Designing a minibinder against bacterial glutamyl-tRNA amidotransferase

This site on bacterial glutamyl-tRNA amidotransferase posed a problem of mixed chemistry. Its largely helical surface set a few hydrophobic side chains among many charged and polar ones, so a binder had to cover nonpolar patches while compensating the polar groups it removed from water. All structures and binding effects described here were computed rather than measured, and however plausible, they remain predictions.

Target sequence: MGDTLKQRIQEDTATAMRAKDKRRLGVLRLVGAAIKQREIDTRVALDDDGSIAVLEKMQKQRRDSQDQFEKGGRPDLAEQEAFEIAVIADYLPTPFTPAEIDTLLGEAIAESGATSLKDMGKVMSLLKLRLQGRAEMGAVSAKVKEKLSKTG

Starting binder sequence: SLAELFSEEDRVNPILAQHIARKVLREAEMEGEDTPEILRALQAFLEKDPESPAAAAAFLERIFERGGPRVREILREAAEEAR

The two are predicted to dock like this:
């Protein structure tokens, strides 16, 4: 089928339209629009890594909204966020296992030379590139913070 | 106006404004709304981190004022849903 993530998203958008799957179509059109906006803002056509970065940001925004709506007693609004997160997840690579994440965390800490929490930014920047689309970065951040707190 | 739908108690926060903007963008896109300036403004709003409740509210008011009948209807529906 198509060779790029953008192409796959475009093809699936057309499929959702033909199937009259309005709910999925709406999300896929948001994905396409977000990728186009990023290309406009950066003046660069996105490759797969760039597209994954857009998808990750879209998921983060929706997770923040979902959490706030749940805390605010609005699970009906949170449900829409959850649906969109699931659709977007179809276009992200297979998540790393916890063991793989632990290994990559250790490698990033060692490579960056991080010894304390003030090095957190260096570690997270490196991990963001390596984990791209395959780990939830809030949970990763918590693990890094824990590891760097214990090395003192 | 949109202000009549948002009381002081229901003042729009940035997270809710993002939710409303996404709803408008999804539904307007699917219905073939031909106002590319409005759609681009909504997408640009979503690309940025939220600035403040006041900025978010002002943005939605501008979309309401400049939007066509369908965009305005979707905004009203979203505001009522959020109540």
């Amino acid at each position: 089928m198509g060779d790029t993530l953008k192409q796959r998203i475009q093809e699936d958008t057309a499929t959702a339209m033909r199937a009259k799957d309005k709910r999925r179509l709406g999300v896929l059109r948001l994905v396409g629009a977000a990728i186009k906006q990023r290309e406009i803002d950066t003046r660069v056509a996105l490759d797969d890594d760039g597209s994954i970065a857009v998808l990750e940001k879209m998921q983060k925004q929706r997770r923040d909204s979902q959490d706030q709506f749940e805390k605010g007693g609005r699970p009906d609004l949170a449900e829409q966020e959850a649906f969109e997160i699931a659709v977007i997840a179809d276009y992200l690579p297979t998540p790393f296992t916890p063991a793989e994440i632990d290994t990559l965390l250790g490698e990033a800490i060692a490579e960056s030379g991080a010894t304390s929490l003030k090095d957190m930014g260096k570690v997270m920047s490196l991990l963001k590139l390596r984990l791209q689309g395959r780990a939830e970065m809030g949970a990763v951040s918590a693990k890094v913070k824990e590891k760097l707190s214990k090395t003192g | 106006s949109l202000a009549e739908l948002f009381s002081e108690e229901d003042r729009v926060n940035p997270i809710l404004a993002q939710h409303i903007a996404r709803k408008v963008l999804r539904e307007a896109e699917m219905e073939g709304e031909d106002t590319p300036e409005i759609l681009r403004a909504l997408q640009a709003f979503l690309e940025k981190d939220p600035e403040s409740p006041a900025a978010a509210a002002a943005f939605l008011e501008r979309i309401f004022e400049r939007g066509g009948p369908r965009v305005r209807e979707i905004l009203r529906e979203a505001a009522e849903e959020a109540r």

The 83-residue binder met the target mainly through helices 2 and 3 and the end of helix 5. Each step mutated the current lead, the best design so far, and was compared with it. Residues belong to the binder unless marked as the target's.

1. The pair p.Met30Gln/p.Gln43Tyr gave a poorer predicted binder. In helix 2, Met30 had rested against target Lys22 and Leu25, whereas glutamine met target Arg29 instead. In helix 3, Tyr43 kept the contact with target Ala33 but lost target Ala34 and Gln37. Either loss of packing could have been responsible, and the starting design remained the current lead.

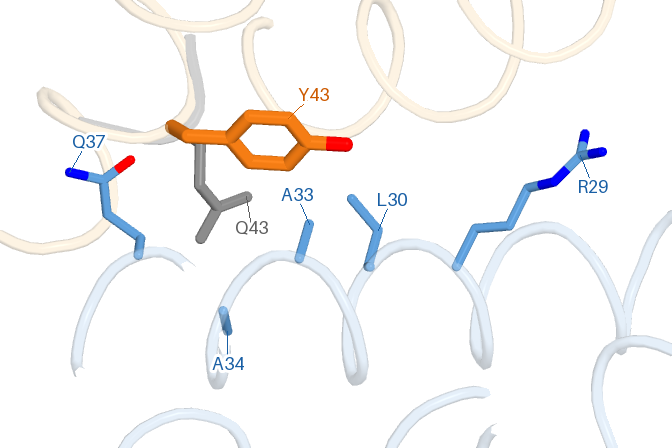
The mutation p.Gln43Tyr, with the old side chain in gray, the new one in orange, and target residues including Ala33, Ala34 and Gln37 in blue. Only one of the repeated predictions is pictured each time, with dashes for its possible hydrogen bonds; a bond that most other predictions lack is treated as absent in the text.

2. With p.Ala82Leu, computed binding went up. This helix 5 position exchanged a backbone hydrogen bond with target Arg74 for packing against target Phe69, suggesting that the longer hydrocarbon side chain usefully reached the aromatic ring. Hydrogen bonds also appeared from Asn13 to target Gln68 and from Asp49 to target Gln61. The mutation was carried forward.

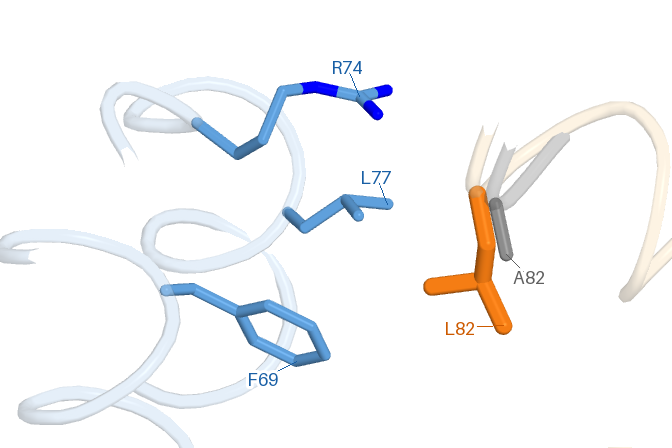
The mutation p.Ala82Leu beside target Phe69, Arg74 and Leu77.

3. The mutation p.Arg40Glu left predicted binding about level. Arg40, in helix 3, had only grazed target Gln37 and Ile40, and glutamate grazed just the former. So marginal a contact probably made charge reversal tolerable. Arginine stayed.

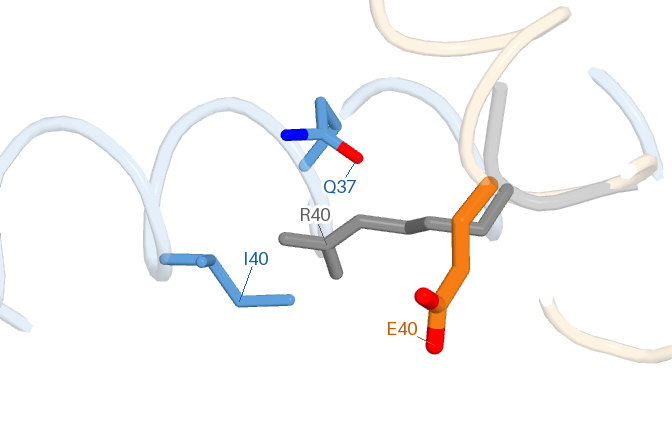
The mutation p.Arg40Glu with target Gln37 and Ile40.

4. The variant p.Arg22Ala/p.Gln43Phe greatly underperformed in silico and was dropped. From helix 2, Arg22 had formed a salt bridge with target Glu81, hydrogen-bonded to target Ser65 and lain against target Arg62 despite their like charges. Alanine kept only faint contacts. Phe43 touched the same residues as glutamine had, making the missing arginine the likelier cause.

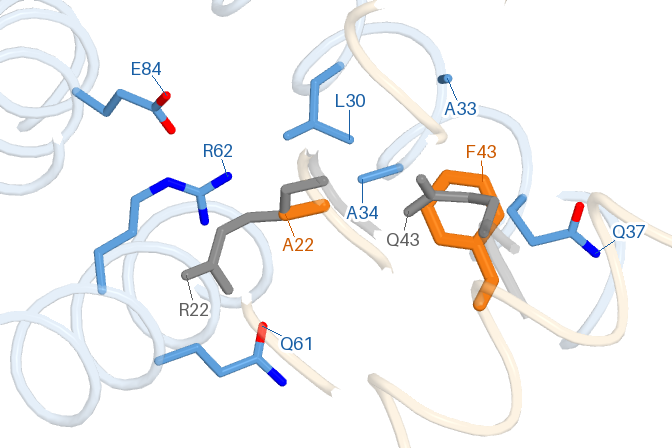
The pair p.Arg22Ala/p.Gln43Phe among target residues including Leu30, Ala33, Gln37 and Arg62.

5. Computed binding fell steeply with p.Ile15Thr/p.Arg22Tyr. The pair shortened a helix 2 side chain that had covered target Asp64, Ser65 and Gln68, and removed the charge paired with target Glu81. The complex could not be modelled reliably, so no new contacts could explain the result. Neither mutation was kept.

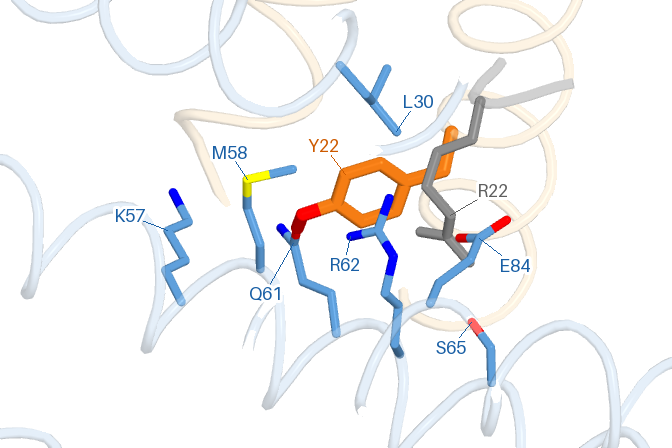
The mutation p.Arg22Tyr near target Gln61, Arg62 and Ser65.

6. The combination p.His19Tyr/p.Gln43Ser outperformed the current lead in silico and replaced it. In helix 2, His19 had touched target Phe69 and hydrogen-bonded to target Glu81; tyrosine packed against both. Ser43 kept only target Gln37, and Asp49 lost its bond to target Gln61. The larger ring may have fitted better, but the two contributions were not separated.

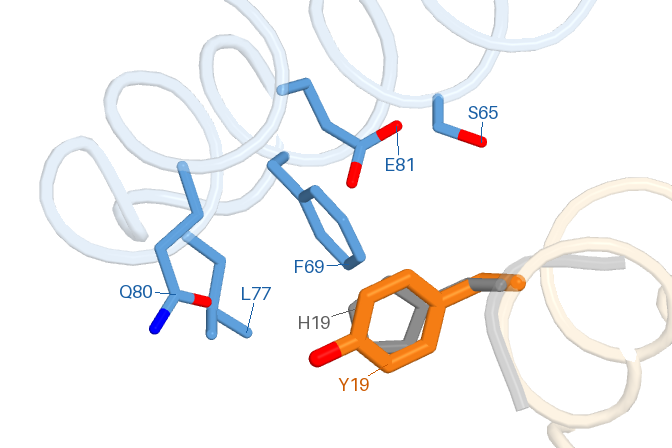
The mutation p.His19Tyr beside target Phe69, Leu77 and Glu81.

7. A far poorer predicted binder resulted from p.Arg26Glu/p.Leu46Lys, which was discarded. Arg26, in helix 2, had covered target Gly26 and Leu30 and paired with target Glu84, while Leu46, in helix 3, had made a backbone hydrogen bond with target Gln61. Repulsion between Glu26 and target Glu84 was plausible, but no dependable bound arrangement emerged to support the idea.

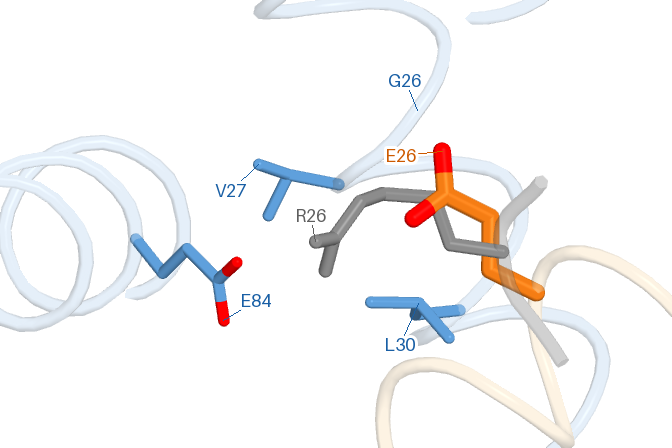
The mutation p.Arg26Glu with target Gly26, Leu30 and Glu84.

8. After p.Ala44Leu, computed binding was essentially unchanged. Leucine, in helix 3, settled against target Gln37, which alanine had scarcely reached, and Lys48 gained a salt bridge with target Asp41. These extra contacts brought no evident benefit, and alanine remained.

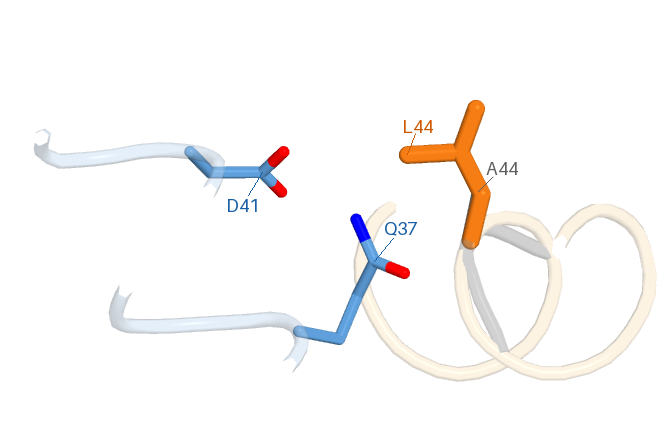
The mutation p.Ala44Leu near target Gln37 and Asp41.

9. The single mutation p.Leu46Ala sent computed binding sharply down and was rejected. The backbone hydrogen bond with target Gln61 disappeared, as did the packing of Gln18 on that residue. Ser43 and Glu47 lost their packing against target Gln37, although Glu47 gained target Ala34. Such scattered changes suggested that leucine's bulk helped to position helix 3.

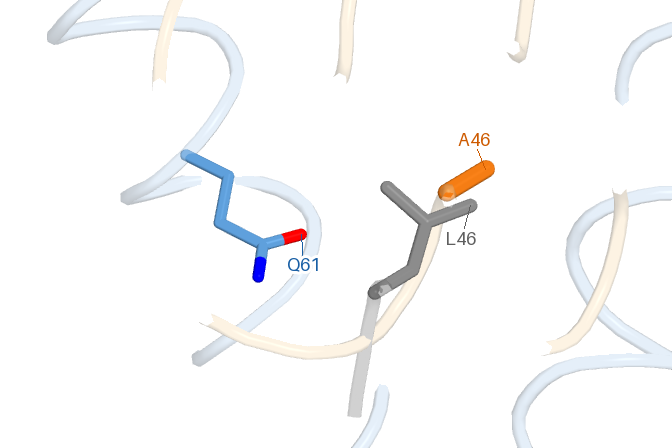
The mutation p.Leu46Ala beside target Gln61.

10. In silico, p.Leu16Glu/p.Leu46Tyr underperformed by a wide margin. Leu16, in helix 2, had leaned on target Phe69, whereas glutamate, ill suited to a nonpolar ring, found no stable partner. Tyr46 lay against target Gln61 without the backbone hydrogen bond, and Arg22 lost its bond to target Ser65 while gaining a salt bridge with target Glu84. Either mutation could have done the harm, and both were dropped.

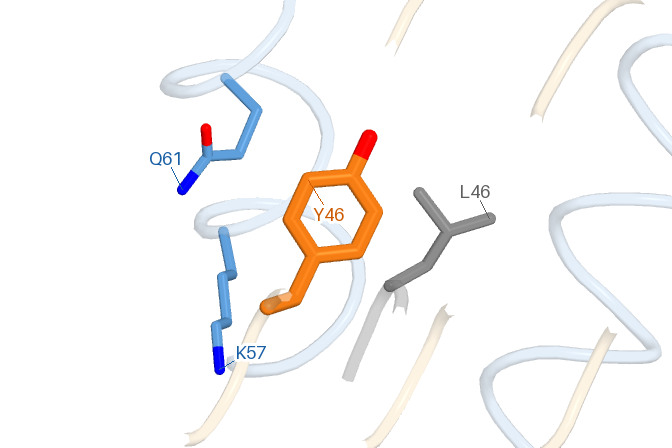
The mutation p.Leu46Tyr with target Lys57 and Gln61.

11. Computed binding went down with p.Leu16Lys/p.Glu47Gln, so the current lead stood. Like glutamate, Lys16 failed to hold target Phe69, suggesting that neither charge suited this position. In helix 3, Gln47 escaped the like charge of target Asp41 and made backbone hydrogen bonds with target Ala34 and Lys57, but gave up the salt bridge with target Arg38.

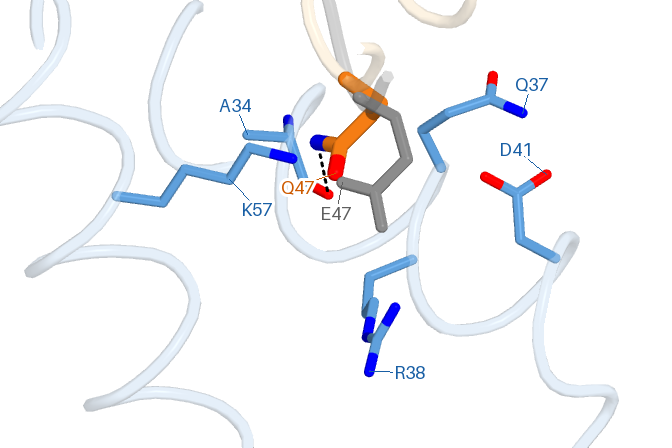
The mutation p.Glu47Gln among target Ala34, Gln37, Arg38, Asp41 and Lys57.

12. The pair p.Glu29Leu/p.Arg40His gave a better predicted binder, which became the current lead. Glu29, in helix 2, had only brushed the target; leucine packed against target Arg29 and Leu30 and made a backbone hydrogen bond with the former. His40 hydrogen-bonded to target Gln37, and Met30 reached target Gly26. Fuller nonpolar coverage was a plausible cause, though either mutation could have contributed.

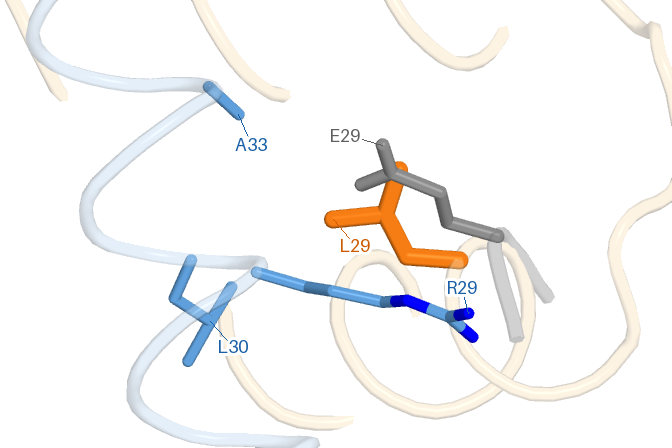
The mutation p.Glu29Leu beside target Arg29, Leu30 and Ala33.

13. The variant p.Leu46Ala/p.Lys48Ile underperformed in silico and was set aside. Position 48, in helix 3, stayed peripheral, while Gln18 exchanged packing on target Gln61 for a hydrogen bond and Glu47 stopped packing against target Arg38. Ala46 retained the backbone hydrogen bond this time, so that bond alone could not explain the apparent preference for leucine.

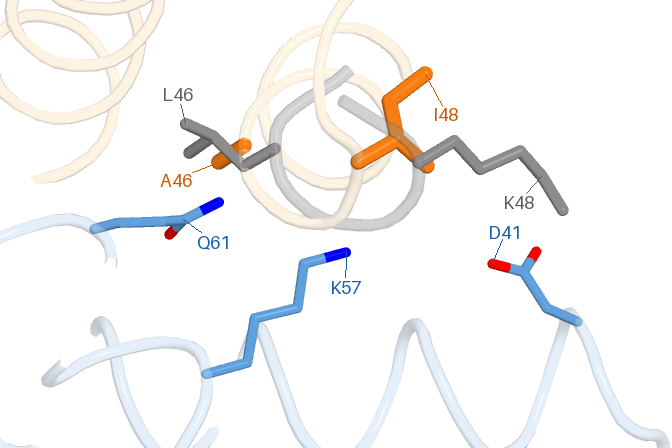
The pair p.Leu46Ala/p.Lys48Ile with target Asp41, Lys57 and Gln61.

14. Introducing p.Leu29Glu/p.Glu47Trp lowered computed binding. Glu29 kept the backbone hydrogen bond but lost leucine's packing on target Arg29 and Leu30. Trp47 lay against target Arg38, Val54 and Lys57 but could not form glutamate's salt bridge. Either loss might have mattered, and neither mutation was retained.

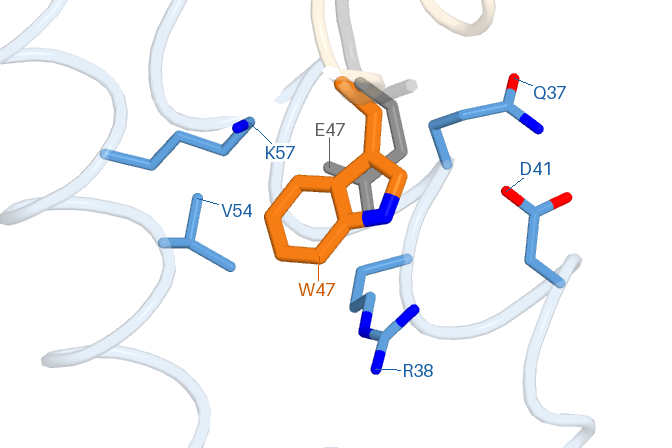
The mutation p.Glu47Trp near target Arg38, Val54 and Lys57.

15. With p.Arg22Lys, the design became a much poorer predicted binder, so arginine stayed. Lysine preserved the salt bridge with target Glu81 and remained near the like charge of target Arg62, but no longer packed against it or hydrogen-bonded to target Ser65. Several other contacts also shifted. Charge alone was apparently insufficient, probably because arginine's flat guanidinium group could pack and donate several hydrogen bonds at once.

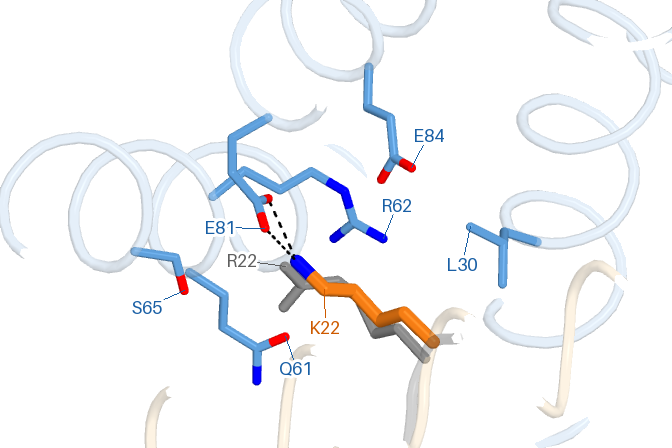
The mutation p.Arg22Lys among target Arg62, Ser65 and Glu81.

16. Computed binding declined with p.Tyr19Leu/p.Arg26Gln, and the pair was dropped. Leu19 held target Phe69 but not target Glu81, and Leu16 lost its contact with target Phe69. Gln26 kept arginine's packing and hydrogen-bonded to the backbone of target Gly26, but the salt bridge with target Glu84 passed to Arg22. The cost could have arisen at either position.

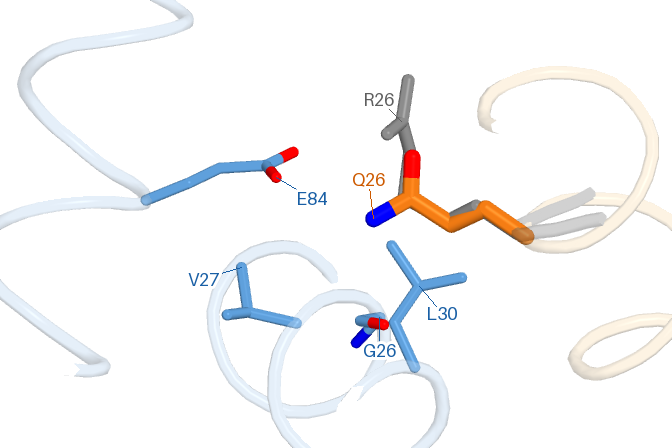
The mutation p.Arg26Gln beside target Gly26, Leu30 and Glu84.

17. The mutation p.His40Gln performed about as well as the current lead in silico and was not adopted. Glutamine lost the hydrogen bond to target Gln37 and merely skimmed that residue and target Ile40. The bond therefore seemed dispensable, pointing indirectly to Leu29 as the larger contributor in step 12.

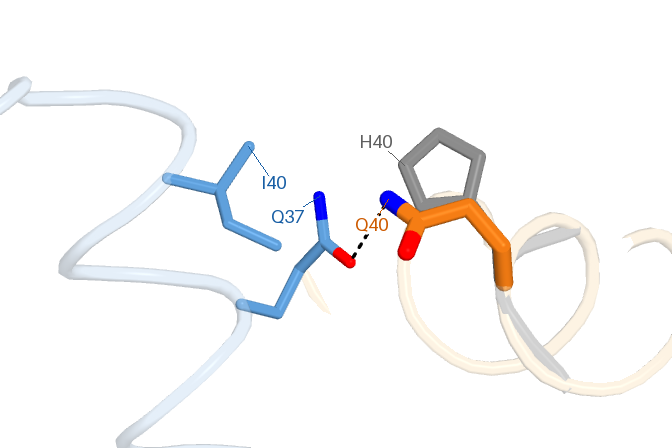
The mutation p.His40Gln with target Gln37 and Ile40.

The best design overall came from step 12 and carried p.His19Tyr/p.Glu29Leu/p.Arg40His/p.Gln43Ser/p.Ala82Leu. It was a far better predicted binder than the starting design, with a confidently modelled interface.

Final binder sequence: SLAELFSEEDRVNPILAQYIARKVLREALMEGEDTPEILHALSAFLEKDPESPAAAAAFLERIFERGGPRVREILREAAEELR

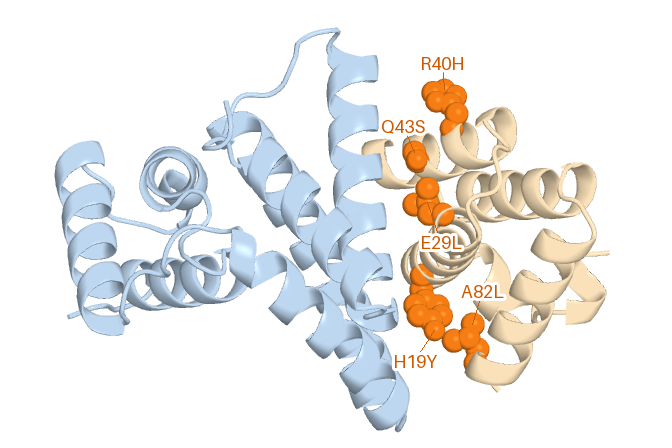
The whole final complex, with the target in pale blue, the binder in pale orange and the side chains that differ from the start as orange spheres.

Against this target, the predictions favored nonpolar packing around a specific polar core. The clearest preferences, each isolated by a single mutation, were arginine at position 22, facing target Arg62, Ser65 and Glu81; leucine at 46, beside target Gln61; and leucine over alanine at 82, against target Phe69. Paired mutations gave less certain support to Leu16 and Tyr19 around that same ring, Leu29 and Met30 along the target helix bearing Leu25 and Leu30, and salt bridges from Arg26 to target Glu84 and from Glu47 to target Arg38.

Positions 40 and 44 tolerated the single mutations tried, and a small serine sufficed at 43. The predictions disfavored replacing Arg22, even with lysine, and shrinking Leu46. More tentatively, they argued against lysine or tyrosine at 46, either charge at 16, and surrendering the salt bridges at 26 and 47.